The target was the transcription antitermination protein NusB from Chlamydia pneumoniae.

Target sequence: MATLSPEKFSGSPISISKEFPQQKMREIILQMLYALDMAPSAEDSLVPLLMSQTAVSQKHVLVALNQTKSILEKSQELDLIIGNALKNKSFDSLDLVEKNVLRLTLFEHFYSPPINKAILIAEAIRLVKKFSYSEACPFIQAILNDIFTDSSLNENSLSI

Starting minibinder sequence: MSEELSPEERERRLRRGEKLERGYKALEKFVADLKKQGYSEEEIDRLVLTGKIFVEAMAEPDE

A model of the two together, with the target as the first chain:
């Protein structure tokens, strides 16, 4: 917890620092990824959509949009990693929501400050259960386990 | 046979209904914006299909 944001209202009460929940942030990003996949010019419409749907502030929706755009900038590298981990299934046959869950998870793994791999897998499973089909969870977990244990990927940061 | 919903279940259903209402209203406005941008009816229909899935999923209570 890097910052404390006390609520200064009456009598200087003791306040617990509150940060925007990362789980909600991931859900907003996931919806943005799907929307921009289908409507690339819709960026300006996404902020009002997500603010109205989620009741989240414009500041946090803009953070989600910036991170979404960063994920899309790396999508070729991320899609290559996903495709190489697939054994009997082509990348193009993946469900769009599942594909974007994998992109988000791998982006956090390779390009964000370190997050425990077990937490990343648990979050990917939660998102698949919420937004796709729970029958895909063992498949998603297997792919992520394979990628996270491949030392060549984890030592070799994605530089492109 | 009528088993009454617990107070917690009634509150969850009310919150779900509010989230659904908000989500679908926002999706309608988004569709209107896309029409102004010139997206075709086919593009909008596919986006709406997936958008409804997100509205429904975001209305579900967190576990």
């Amino acid at each position: 917890m890097a910052t404390l944001s006390p609520e200064k209202f009456s009598g200087s009460p003791i306040s617990i620092s509150k940060e925007f929940p990362q789980q909600k942030m991931r859900e907003i990003i996931l919806q943005m990824l799907y929307a921009l996949d289908m409507a690339p010019s819709a960026e300006d419409s996404l902020v009002p959509l997500l603010m109205s749907q989620t009741a989240v502030s414009q500041k946090h929706v803009l953070v989600a949009l910036n991170q979404t755009k960063s994920i899309l900038e790396k999508s070729q590298e991320l899609d290559l990693i996903i495709g190489n981990a697939l054994k009997n299934k082509s990348f193009d046959s993946l469900d769009l929501v599942e594909k974007n869950v994998l992109r988000l998870t791998l982006f956090e793994h390779f390009y964000s400050p370190p997050i425990n791999k077990a937490i990343l897998i648990a979050e990917a499973i939660r998102l698949v259960k919420k937004f796709s089909y729970s029958e895909a969870c063992p498949f998603i977990q297997a792919i992520l386990n394979d990628i996270f244990t491949d030392s060549s990927l984890n030592e070799n940061s994605l530089s492109i | 046979m009528s088993e009454e919903l617990s107070p917690e279940e009634r509150e969850r259903r009310l919150r779900r209904g509010e989230k659904l209402e908000r989500g679908y209203k926002a999706l309608e406005k988004f569709v209107a914006d896309l029409k102004k941008q010139g997206y075709s009816e086919e593009e909008i229909d596919r986006l709406v299909l997936t958008g409804k899935i997100f509205v429904e999923a975001m209305a579900e209570p967190d576990e």

All structures here were computed, and every effect on binding is a prediction drawn from them, not a measurement.

## Round 1: F54V

The mutation F54V, in the binder's second helix, was expected to give a much weaker binder. F54 had rested against L30, Q31, Y34 and F131 of the target, and with valine the binder could not be placed reliably. A short, branched side chain probably could not cover this largely hydrophobic patch as the ring had.

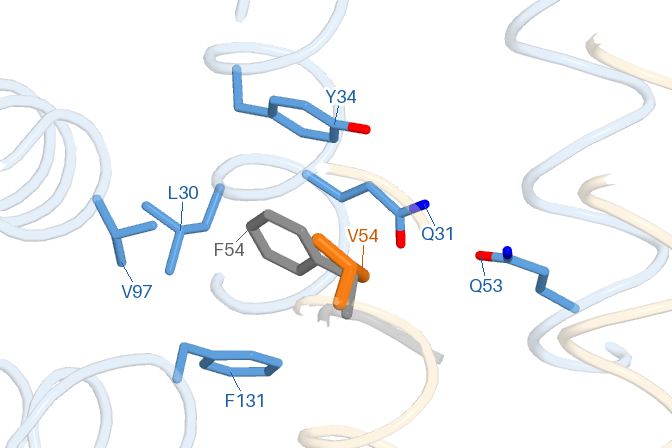
F54V laid onto the earlier design's pose, with the old side chain in gray, the new one in orange and target residues, including L30, Q31, Y34 and F131, in blue. These views use one predicted model apiece and draw its polar contacts as dashes; the text follows the consensus of the predictions, so the two can differ.

## Round 2: L49A

Predicted binding was essentially unchanged by L49A. Neither leucine nor alanine at this second-helix position kept a steady contact with NusB, which may be why trimming the side chain mattered so little. The starting design remained the current lead.

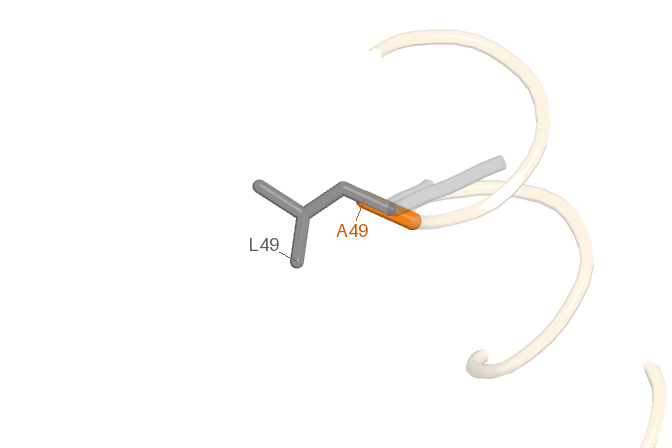
L49A, with no target residue near enough to be drawn.

## Round 3: T50G

With T50G, the design was expected to be a stronger binder, and it became the current lead. T50, in the second helix, had leaned on the target's Y34, whereas glycine only grazed it. Reduced contact does not explain a gain, and glycine usually destabilizes a helix, though removing the side chain may have eased crowding beside the tyrosine.

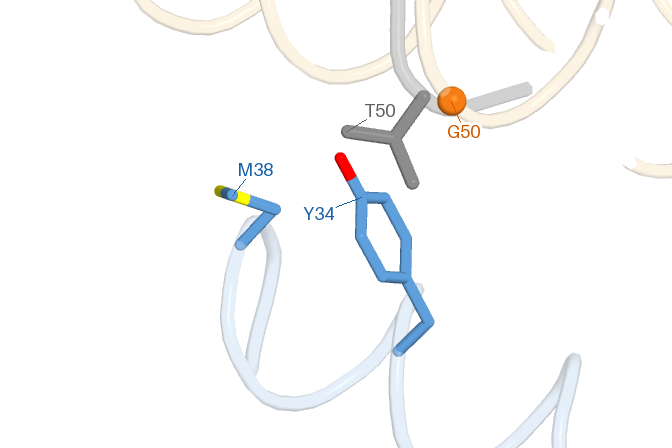
T50G beside target residues Y34 and M38.

## Round 4: A26V

A much weaker binder was expected from A26V. The small A26, in the first helix, had sat against the target's S52, and the valine variant had no dependable binding mode. The helix may approach NusB too closely here to accept more bulk, particularly a branch next to the backbone.

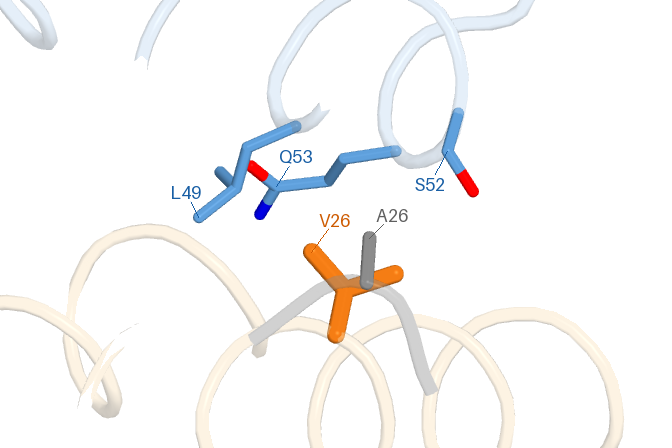
A26V with target residues L49, S52 and Q53.

## Round 5: V55Q

V55Q was expected to make the binder far weaker. V55, in the second helix, had only brushed the target's Q53, yet with glutamine the arrangement of the complex became uncertain. So light a contact hardly explains the loss; perhaps a hydrophobic side chain here also supported the binder's own fold.

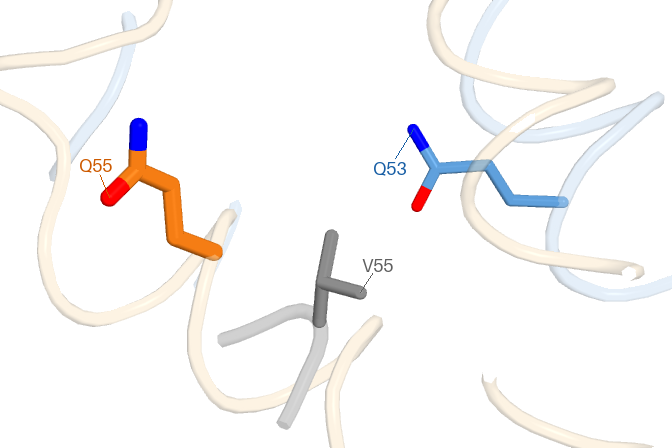
V55Q next to target residue Q53.

## Round 6: F30L

The F30L variant was expected to be a weaker binder than the current lead. From the first helix, F30 had lain across the target's A42, S45, L46 and L49, while the variant could not be positioned with confidence. Leucine kept the hydrophobic character, which suggested that the ring's size and flat shape also mattered.

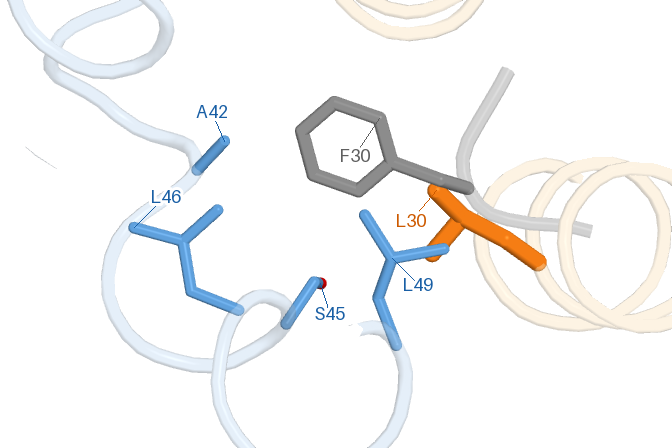
F30L among target residues A42, S45, L46 and L49.

## Round 7: A26Q

A26Q gave what was expected to be a weaker binder. Alanine's fit against the target's S52 gave way to a complex too uncertain for contacts to be assigned. Glutamine cost less than valine had, possibly because a flexible chain can bend away, but both results pointed to limited room.

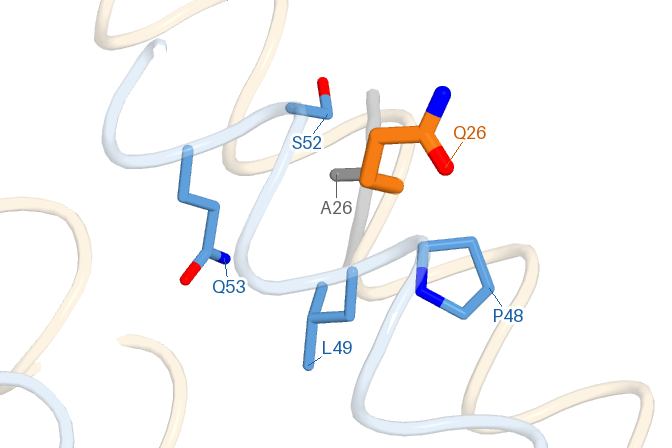
A26Q with target residues P48, L49, S52 and Q53.

## Round 8: Q37V

After Q37V, the binder was expected to be weaker. In the current lead, Q37 sat late in the first helix and lightly touched the target's S41, A42 and S45. Valine made no lasting contact, and a hydrogen bond gained between the binder's Y39 and the target's S41 did not compensate. A longer, polar side chain probably suited these serines better.

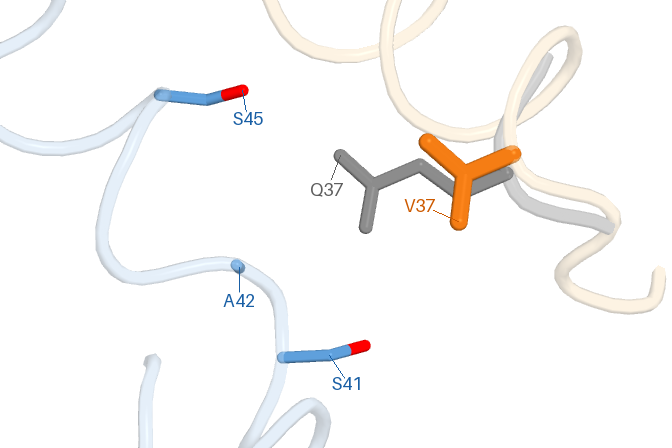
Q37V near target residues S41, A42 and S45.

## Round 9: F30N

The design carrying F30N was expected to be a far weaker binder. Without the ring that had covered the target's A42, S45, L46 and L49, no reliable placement emerged. Asparagine is both smaller and polar, a poor partner for leucine side chains, which may explain why it fared worse than F30L.

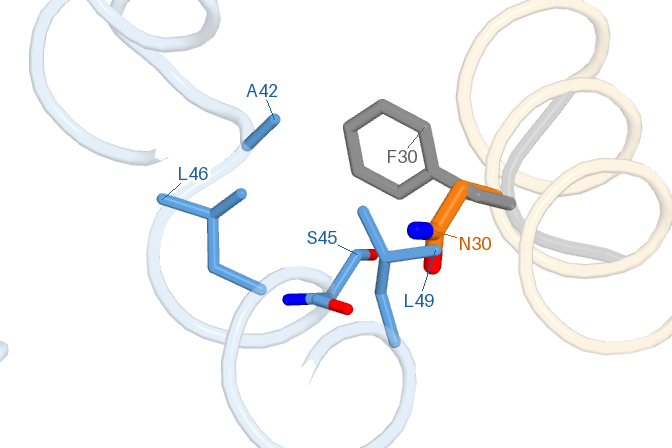
F30N laid onto the earlier design's pose, with target residues A42, S45, L46 and L49.

## Round 10: F54L

For F54L, the expectation was a much weaker binder. Phenylalanine had engaged the target's L30, Q31, Y34 and F131, but leucine left the binding mode in doubt. Together with F54V, this suggested that hydrophobicity alone was not enough, and that the target's aromatic residues favored an aromatic partner.

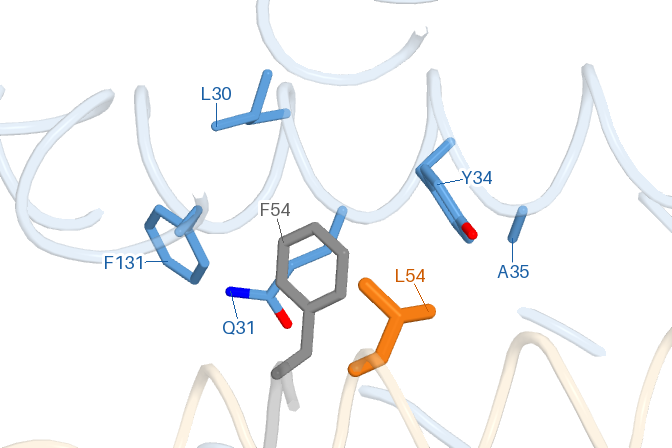
F54L with target residues L30, Q31, Y34, A35 and F131.

## Round 11: R46K

R46K was expected to leave the binder about as strong as before, and it was not carried forward. Arginine and lysine both lay against the target's M38 from the second helix. Each has a positive charge at the end of a long hydrocarbon stem, and either stem could presumably serve against methionine.

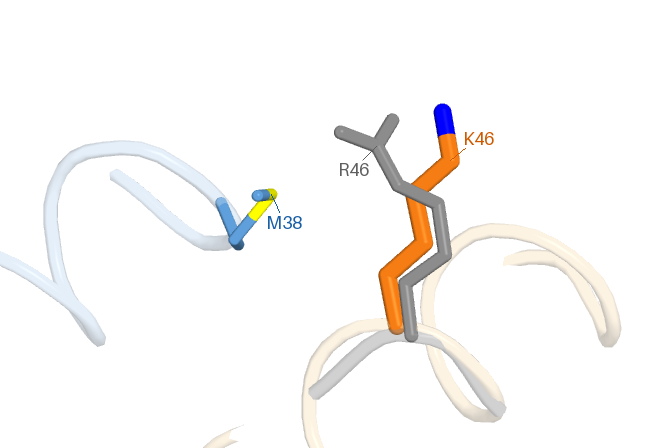
R46K beside target residue M38.

## Round 12: F54W

A weaker binder was the prediction for F54W. Tryptophan kept phenylalanine's contacts with the target's Q31 and F131 but lost those with L30 and Y34. It did less harm than valine or leucine, consistent with a preference for an aromatic ring, although the larger indole apparently could not settle into the same space.

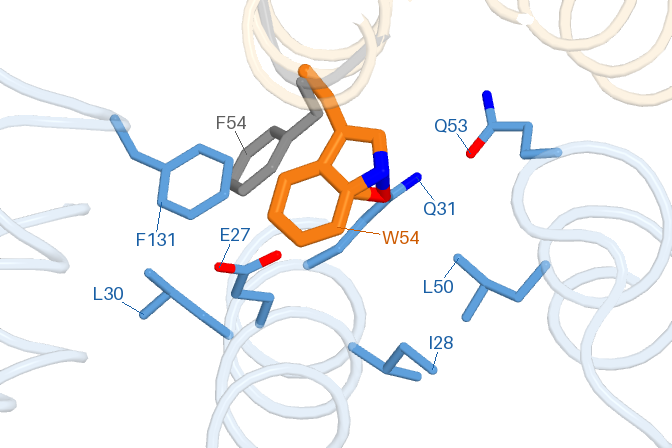
F54W with nearby target residues, including E27, L30, Q31 and F131.

## Round 13: V55I

V55I was expected to produce a much stronger binder, and it joined T50G in the current lead. Where valine had only skimmed the target's Q53, isoleucine settled against it. The extra carbon probably filled a gap while preserving the branched, hydrophobic character that glutamine had lacked. A marginal contact can therefore mark room for a slightly larger side chain.

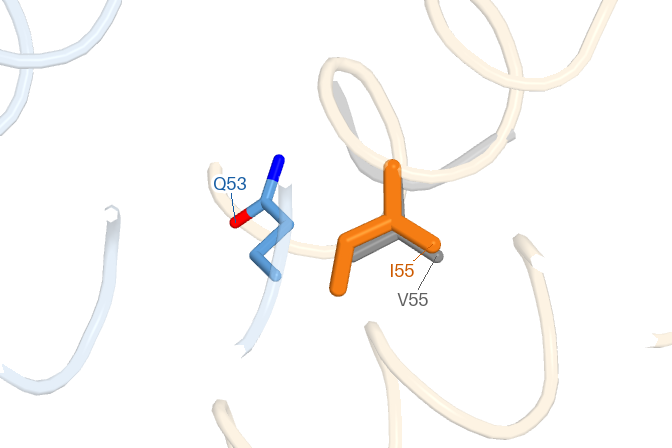
V55I next to target residue Q53.

## Round 14: M58V

Compared with the new lead, M58V was expected to be a far weaker binder. M58, late in the second helix, had reached both E27 and F131 of the target, while valine contacted only F131. The shorter side chain seemed unable to span the distance between them.

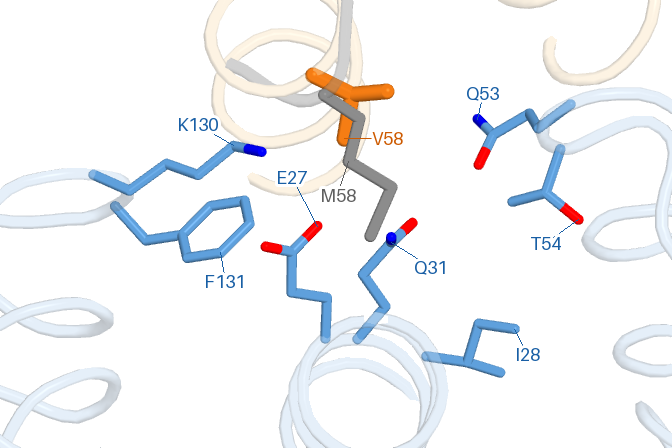
M58V with surrounding target residues, including E27, T54 and F131.

## Round 15: L27A

With L27A in the first helix, the binder was expected to be much weaker. L27 had made only glancing contact with the target's L49, yet the alanine variant could not be placed with any certainty. That contact alone does not account for the loss. Leucine may have helped hold the binder's helices together in the shape that met NusB.

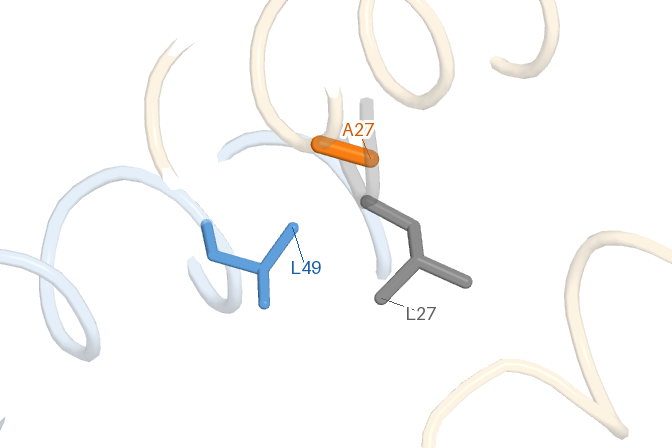
L27A near the target's L49.

## Round 16: M58L

M58L was expected to yield a much weaker binder. Like valine, leucine kept the contact with the target's F131 and lost E27. The first helix was affected too: the binder's R22 lost a hydrogen bond to the backbone of the target's Q53, and the binder's A26 traded the target's S52 and Q53 for L49. Methionine's long, unbranched chain may have allowed a seating that neither branched replacement could reproduce.

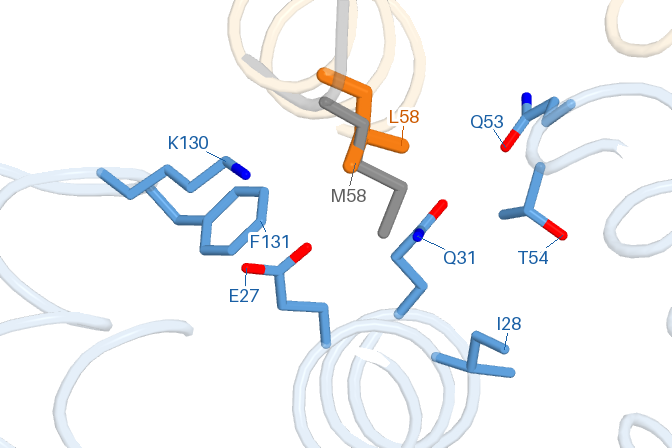
M58L with surrounding target residues, including E27, Q53 and F131.

## Round 17: F30Y

A far weaker binder was expected with F30Y. Tyrosine still met the target's S45, L46 and L49, but no longer A42. The binder's L34 also lost touch with A42, and its D62 lost a salt bridge to the target's K130. The added hydroxyl was probably hard to accommodate in this mostly nonpolar spot and may have shifted the binder.

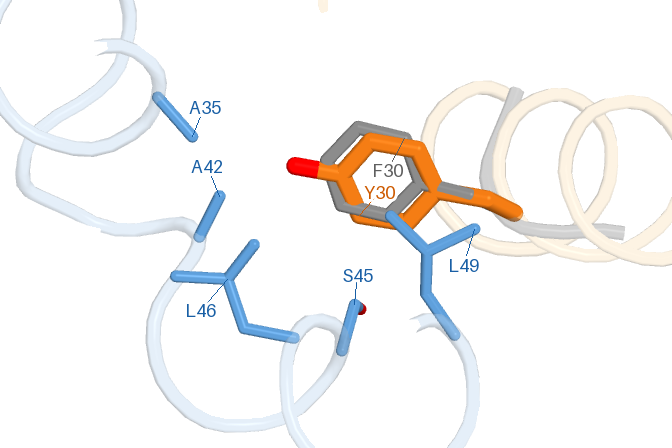
F30Y among target residues A35, A42, S45, L46 and L49.

## Round 18: Y39F

The Y39F variant was expected to be a stronger binder and became the current lead. In the loop between the binder's helices, Y39 had touched the target's A39 and formed hydrogen bonds with the side chain and backbone of S41. Phenylalanine, lacking the hydroxyl, instead nestled against S41 and A42.

Elsewhere, the binder's D33 gained a hydrogen bond to the target's S45, and its R46 gained one to the backbone of the target's M38. The binder's R22 lost its bond to the backbone of the target's S52, and F30 and L34 parted from the target's A42. The loop may have reseated in a way that outweighed these losses, so a hydrogen bond is not always worth preserving.

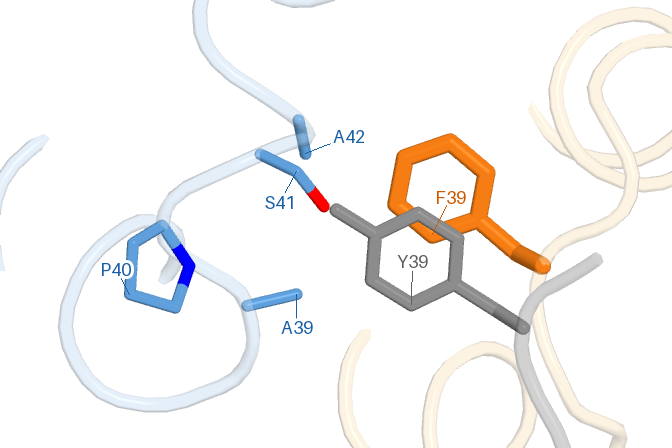
Y39F with target residues A39, P40, S41 and A42.

## The final design and what NusB favors

The best design combined T50G+V55I+Y39F. It was expected to be a much stronger binder than the starting design, and its interface was modeled with confidence.

Final sequence: MSEELSPEERERRLRRGEKLERGYKALEKFVADLKKQGFSEEEIDRLVLGGKIFIEAMAEPDE

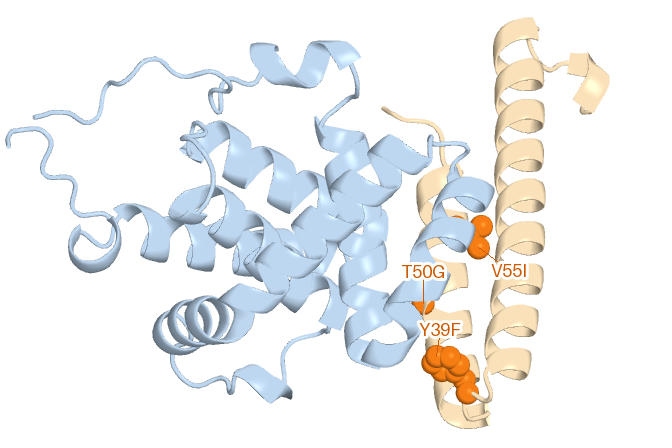
The whole final complex, with the target in pale blue, the binder in pale orange and the side chains that differ from the start as orange spheres.

The predictions favored an interface built around the binder's F54, against the target's L30, Q31, Y34 and F131, and its F30, against the target's S45, L46 and L49. Phenylalanine outperformed every replacement tried at either position. They also favored methionine at binder position 58 to reach the target's E27 and F131, isoleucine at 55 against Q53, phenylalanine at 39 beside S41 and A42, and very small residues at 26 and 50. Around these, polar binder residues supplied hydrogen bonds and a charge pair: D33 and Q37 with the target's S45, R46 with the backbone of its M38, and D62 with its K130.

The binder tolerated alanine at 49 and lysine at 46. The predictions argued against adding bulk at 26, cutting back L27, putting valine at 37, a polar side chain at 55 or a branched one at 58, and either shrinking or enlarging the phenylalanines at 30 and 54.